# Fitting a helical minibinder to CpoB

The surface that this binder covered on CpoB, a cell division coordinator from Gammaproteobacteria, had two parts. One was a long helix with an exposed strip of aliphatic side chains. The other was a cluster of shorter helices, where aromatic rings lay among polar and charged groups. All structures and outcomes described here were computed, and no affinity was measured.

Target sequence: MISKLTITSVALLFASQVFSQAHVVDPQPQPGMAAKPQKMPEEVAPSPQSQSEIYYQLQLLQQEVLQLRGMVEEQAHELKRLKQQRLDDYLDLDRRLSKVGQGDFTGTKTTPTDIRSTAESAAAASAGAPEQELQEYKDAIDLVLRKQDYKNAVIALKQHLDNYPKGRYAANAQYWLGELYLKDNELEQSRQWFSRLLGEFPNHTKVPDAKYKLGRVYDMMGDKATAKKMLQEVVASKTSASNLARDYLDTHFAE

Starting binder, 65 residues: MTLWDLVELVVRDGTEEQFDALLAIVRARREAADKNPGGDFDYSYYSDLIDMLEDGLEEKRRRAA

A model of the two together, with the target as the first chain:
């Protein structure tokens, strides 16, 4: 069980670069947008190159899912066969003993590409444009995931919040800071950043996930009462985080 | 092309069906990451991608209205 889940998780950890995946998706005409095709930027009427690339990438993703499901089914069949063989071996040994009178085993770790001082360049670039805001944020996340440079990731995310305190990714940056401090077992800092997200961005789509994580942080800190209350609020929210909170309550608060 | 790059492309140029398809995939990956004992950063990464897709889809629907 855990080994099969681990194999699936290794595939997910290698999600970044070479898994360009695409699905068959039928483009839908935009009835309301037909009135503005040429005055709106190309973003409203996407280029054929963009649509071809999206279609291809989604197809590859769907194909990968089918391949992984086939591998899991094949492993399940082999596990069943091995269990049957072991049972047969046991019964044969038991029969023989009765006659005698009767006396069982290097994830591709993404190597950081240390190419840029994100904080300095991002601050200058991000002051003026939404694309620069996204790039600054993306570079900070790259420090976490590709470079595994958590210390500089914390610095970059804090700098991003200084540059864009109510920006498009401000709640996301606070969420990452909560996760980075949680990873480092800095539970109080983690709690503060998740709490700050809830207070500053109470209507953000990240709120249910942040509350779920905050509940887990309180549980790890030993404040079971606060943890339970927060996780129950996530369950009541009827979001995708609700199932996660319910499962956590069932396994850690089984009363 | 990374999953993040695909999300950016779908947000910029995607149809509603393409948004829905990619959301379904990324949501399933986030659920799997939560069950993985080392998957908190993967969970956070997929949560970011979901936020980008949901925001983009809402904006696309608002412009269509």
């Amino acid at each position: 069980m855990i080994s099969k889940l681990t194999i699936t998780s290794v595939a997910l950890l290698f999600a970044s670069q070479v898994f360009s995946q695409a699905h068959v998706v039928d483009p839908q005409p935009q009835p309301g947008m037909a009135a503005k095709p040429q005055k709106m930027p190309e973003e409203v009427a996407p280029s054929p190159q963009s649509q071809s690339e999206i279609y291809y990438q989604l197809q590859l993703l769907q194909q990968e899912v089918l391949q992984l499901r086939g591998m899991v089914e094949e492993q399940a069949h082999e596990l069943k066969r091995l269990k049957q063989q072991r049972l047969d071996d046991y019964l044969d040994l038991d029969r023989r003993l009765s006659k005698v009178g009767q006396g069982d085993f290097t994830g591709t770790k993404t190597t950081p590409t240390d190419i840029r001082s994100t904080a300095e360049s991002a601050a200058a670039a991000s002051a003026g444009a939404p694309e620069q805001e996204l790039q600054e944020y993306k570079d900070a996340i790259d420090l976490v995931l590709r470079k595994q440079d958590y210390k500089n990731a914390v610095i970059a995310l804090k700098q991003h919040l200084d540059n864009y305190p109510k920006g498009r990714y401000a709640a996301n940056a606070q969420y990452w800071l909560g996760e980075l401090y949680l990873k480092d077992n800095e539970l109080e800092q983690s709690r503060q950043w998740f709490s700050r997200l809830l207070g500053e961005f109470p209507n953000h789509t990240k709120v249910p996930d942040a509350k779920y994580k905050l509940g887990r942080v309180y549980d790890m800190m030993g404040d079971k009462a606060t943890a339970k209350k927060m996780l129950q609020e996530v369950v009541a929210s009827k979001t995708s985080a609700s199932n996660l909170a319910r499962d956590y309550l069932d396994t850690h608060f089984a009363e | 092309m990374t999953l993040w790059d695909l999300v950016e492309l779908v947000v910029r140029d995607g149809t509603e069906e393409q948004f829905d398809a990619l959301l379904a995939i990324v949501r399933a990956r986030r659920e799997a990451a939560d069950k993985n004992p080392g998957g908190d950063f993967d969970y956070s990464y997929y949560s970011d991608l979901i936020d980008m897709l949901e925001d983009g889809l809402e904006e696309k629907r608002r412009r269509a209205a």

Each design carried one substitution and was compared with the reference, the best design up to that point.

## The margins of the interface

M1I, at the binder's amino terminus, left predicted binding essentially unchanged. Methionine had rested against target Glu53 and Gln57, whereas the shorter, branched isoleucine reached only Gln57 in a shifted pose. The Glu53 contact appeared dispensable, and the starting design remained the reference.

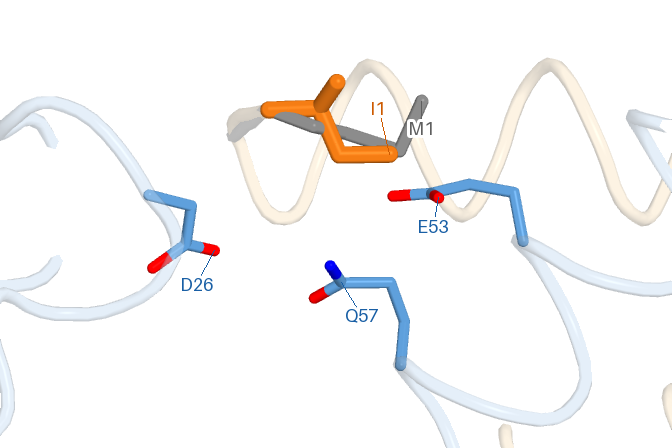
M1I near target Glu53 and Gln57, with the old binder laid onto the new pose, the old side chain gray, the new one orange and target residues blue. Only one of the repeated predictions is pictured each time, with dashes for its possible hydrogen bonds; some don't hold up in repeat predictions, and the text doesn't count them.

T15N, in the loop after the binder's first helix, came out level in the prediction and was not kept. Both small polar side chains only grazed target Gln51, so there was probably little to gain or lose.

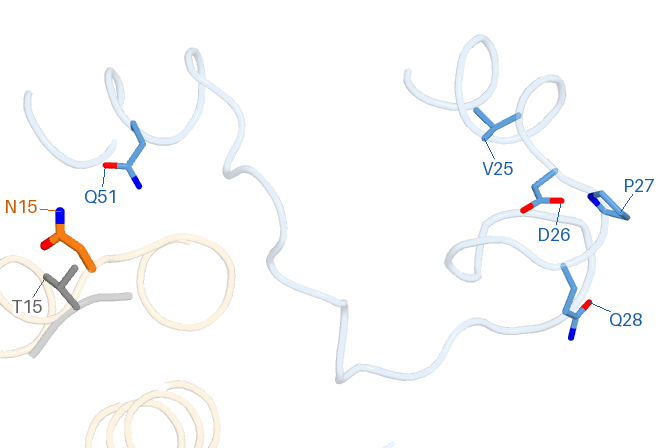
T15N with target Gln51 and the stretch from Val25 to Gln28.

With A64G, near the end of the binder's third helix, the modelled interface was about as good as before. Neither residue made lasting contact with the target. Glycine tends to weaken helices, but perhaps mattered little so near the terminus. Alanine stayed.

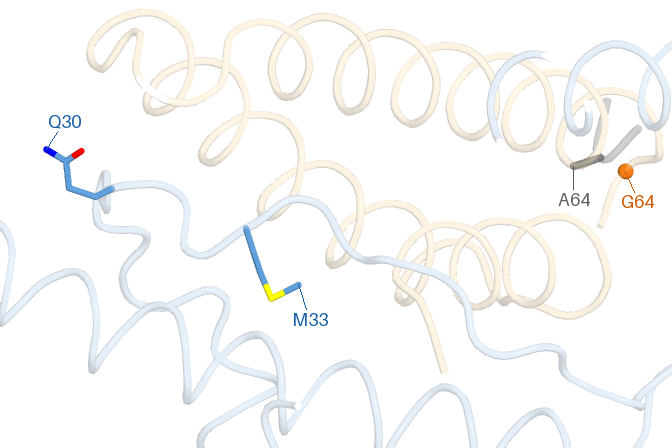
A64G with target Gln30 and Met33.

## The third helix and the helical cluster

S44A, in the binder's third helix, greatly improved predicted binding. Serine had lain against target Tyr175 and Trp176 while hydrogen bonding to Glu179. Alanine gave up that bond but kept both ring contacts, and the pose shifted so that binder Tyr43 also met Tyr175. A methyl group is cheaper to bury than a hydroxyl, and alanine favors helices, so either property may have outweighed the lost bond. This design became the reference.

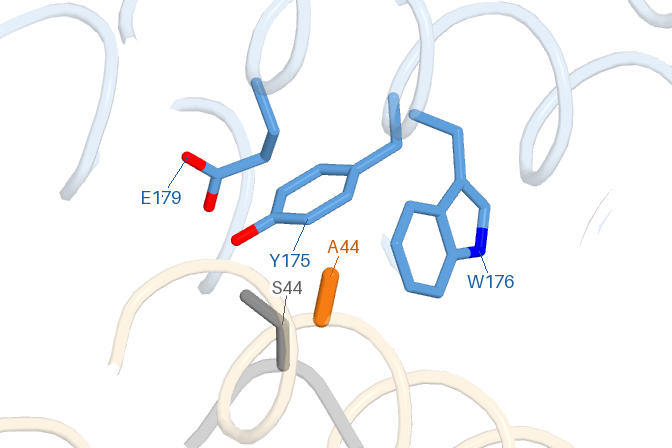
S44A with target Tyr175, Trp176 and Glu179.

K60M, farther along the helix, was expected neither to help nor to hurt. Although the pose moved and some contacts changed elsewhere, neither lysine nor methionine engaged the target consistently. The binder retained Lys60.

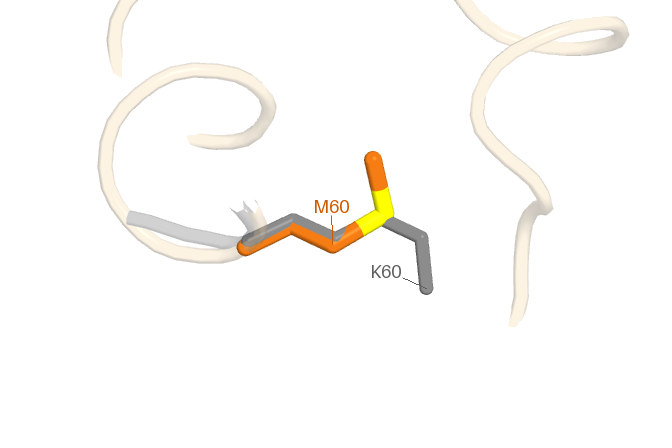
K60M with the old binder laid onto the new pose and no target residue near enough to draw.

D51Q, also in the third helix, came out ahead in the prediction and was carried forward. Aspartate had hydrogen bonded to target Asn172 and Thr205. Glutamine kept the bond to Asn172 and lay along target His204, Thr205 and Lys206, although some contacts elsewhere were lost. A longer, neutral amide may have fitted this polar site more comfortably than a short carboxylate.

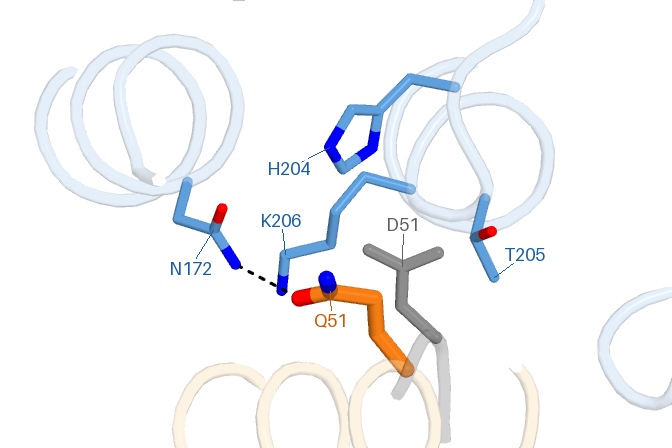
D51Q with target Asn172, His204, Thr205 and Lys206.

After F41I, near the start of that helix, predicted binding was about the same. Phenylalanine had occupied a largely hydrophobic site formed by target Val144, Tyr150, Trp176, Glu179, Leu180 and Lys183. In a shifted pose, isoleucine reached all of these except Glu179, suggesting that nonpolar bulk mattered more than aromaticity. The reference kept Phe41.

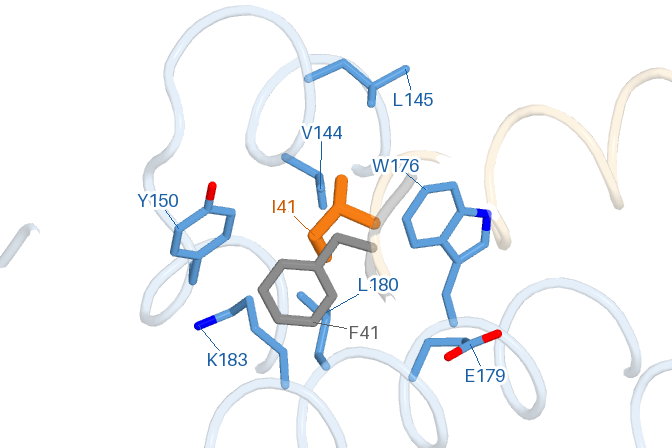
F41I among target Val144, Tyr150, Trp176, Glu179, Leu180 and Lys183.

D48G, within the third helix, made the modelled interface deteriorate sharply and was discarded. Aspartate had formed hydrogen bonds to target Tyr137, Asn172 and Trp176 and a salt bridge to Lys206. With glycine, the binder could not be placed reliably. Loss of the polar network was the likely cause, though glycine may also have loosened the helix.

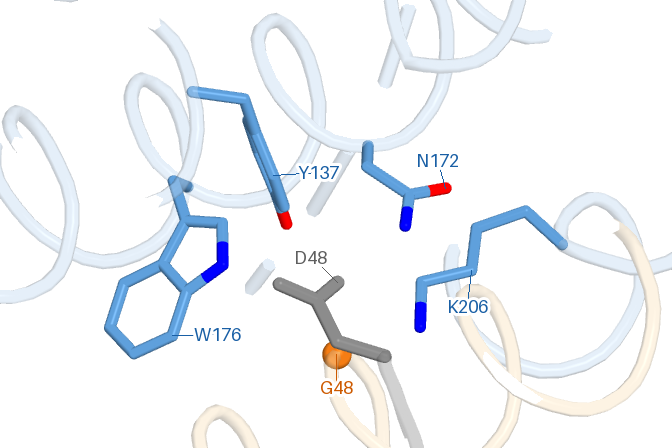
D48G with target Tyr137, Asn172, Trp176 and Lys206.

## The second helix and the aromatic patch

Q18T, in the binder's second helix, made no appreciable difference to predicted binding. Threonine lost the hydrogen bond to target Gln51 but, as the pose shifted, still touched Ile54 and Leu58 on the long helix. That bond seemed to contribute little on balance. Gln18 remained in the binder.

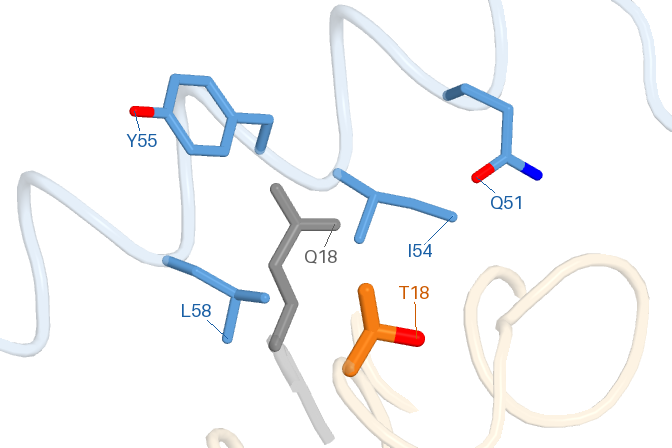
Q18T with target Gln51, Ile54 and Leu58.

With D34M, toward the other end of the second helix, the modelled interface improved. In the reference, aspartate had hydrogen bonded to target Tyr212 and paired with Arg216. Methionine instead leaned against target Leu244, a suitable partner for a flexible nonpolar chain. The pose also shifted: binder Trp4 gained contacts with target Leu134 and Ile141, while binder Arg30 lost its salt bridge to target Asp209. The benefit could therefore have come from local packing or from the wider adjustment. This design became the reference.

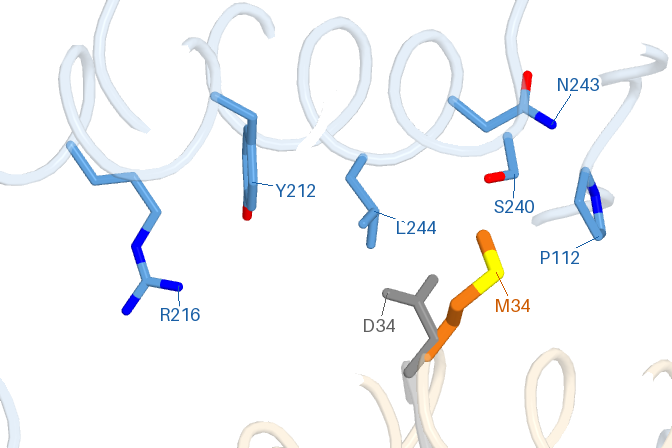
D34M with target Tyr212, Arg216 and Leu244.

A44F, back in the third helix, came out far behind in the prediction. Alanine had fitted against target Tyr175 and Trp176, but phenylalanine yielded no trustworthy model of the complex. Taken with the serine result, this suggested a tight space suited to a small nonpolar group, with no room for another ring. Ala44 was retained.

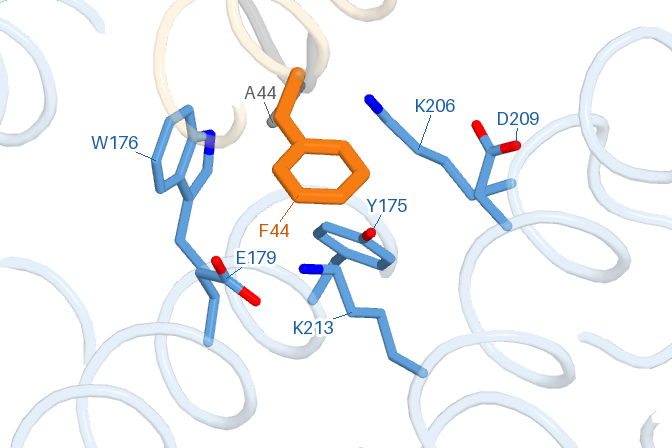
A44F with target Tyr175, Trp176, Glu179 and Lys206.

A32I, in the second helix, left the design roughly tied with the reference in the prediction. Alanine had had no regular partner, whereas isoleucine reached target Leu68 and Arg69, and binder Glu31 gained a salt bridge to Arg69. The contacts did not explain the lack of benefit, and the substitution was set aside.

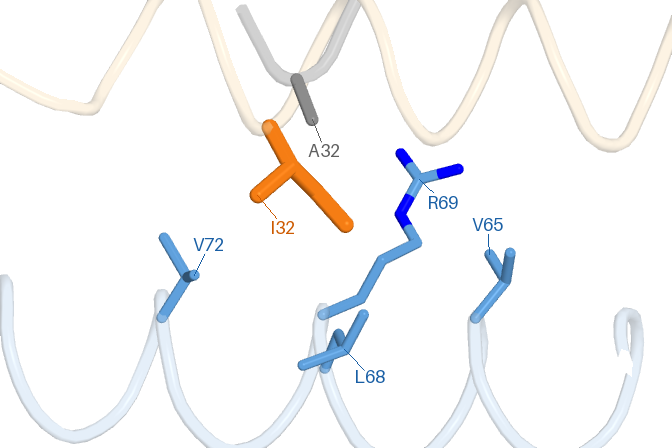
A32I with target Val65, Leu68, Arg69 and Val72.

## The loops of the helical cluster

Predicted binding was unchanged by D55E, in the binder's third helix. Glutamate's extra methylene brought it within reach of target Arg168, where aspartate had made no persistent contact. The new salt bridge may have barely repaid the cost of shedding water and ordering the side chains. Asp55 stayed.

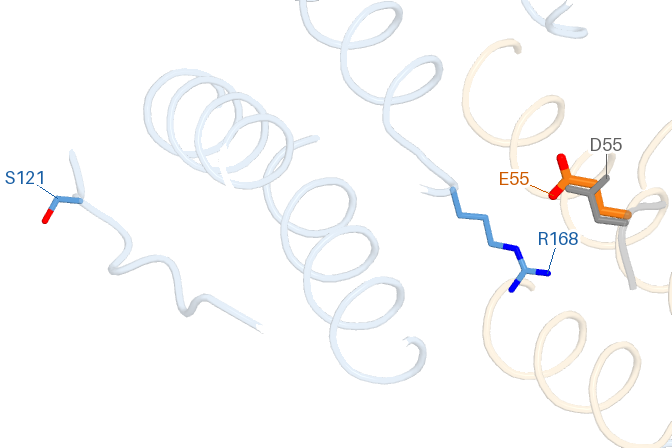
D55E with target Ser121 and Arg168.

M52F, a helical turn earlier, came out even in the prediction and was not adopted. Methionine had touched target Leu134, while phenylalanine met Tyr169 in a shifted pose. One nonpolar contact had apparently been traded for another of similar worth.

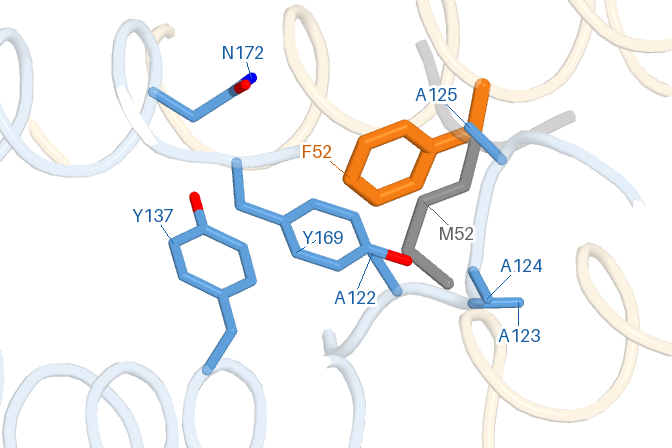
M52F with target Tyr137, Tyr169 and Asn172.

Q51R, at the adjacent binder position, greatly reduced predicted binding. Glutamine's hydrogen bond to target Asn172 gave way to one between arginine and target His204. The pose shifted, and binder Trp4 and Glu8 lost touch with target Leu134, as did binder Tyr43 with target Leu244. Arginine's length, or its positive charge near target Lys206, may have displaced the binder. Glutamine, which had fared better than either charged residue, was kept.

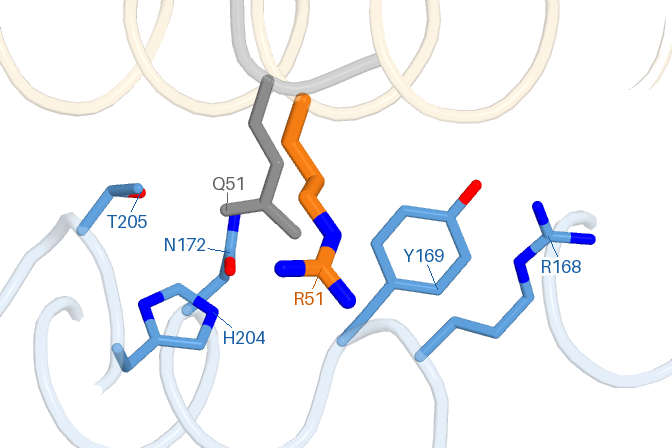
Q51R with target Arg168, Asn172, His204 and Thr205.

## The whole interface

The best design combined S44A, D51Q and D34M. It came out far ahead of the starting binder in the prediction, and its interface was modelled with confidence.

Final binder: MTLWDLVELVVRDGTEEQFDALLAIVRARREAAMKNPGGDFDYAYYSDLIQMLEDGLEEKRRRAA

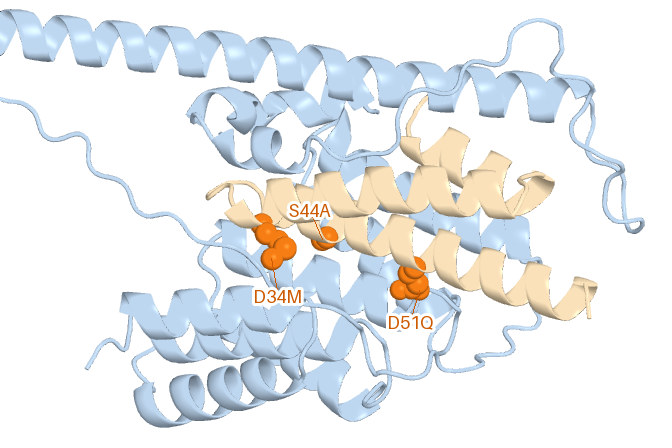
The final complex, with the target pale blue, the binder pale orange and side chains that differ from the start as orange spheres.

The predictions favored a binder whose third helix fitted closely around target Trp176. This called for a small nonpolar residue at binder position 44, aspartate at 48 for the polar network, and neutral glutamine at 51 facing target Asn172. Binder position 41 accepted either phenylalanine or isoleucine, and methionine was preferred to aspartate at 34. Binder Trp4 also lay against the helical cluster, while Leu6, Leu9, Val10, Leu22 and Ile25 covered the target's long helix, although their importance was not tested.

The substitutions to avoid, according to the predictions, were a bulky ring at binder position 44, glycine at 48 and arginine at 51. The extra peripheral contacts offered by positions 32 and 55 were not expected to help.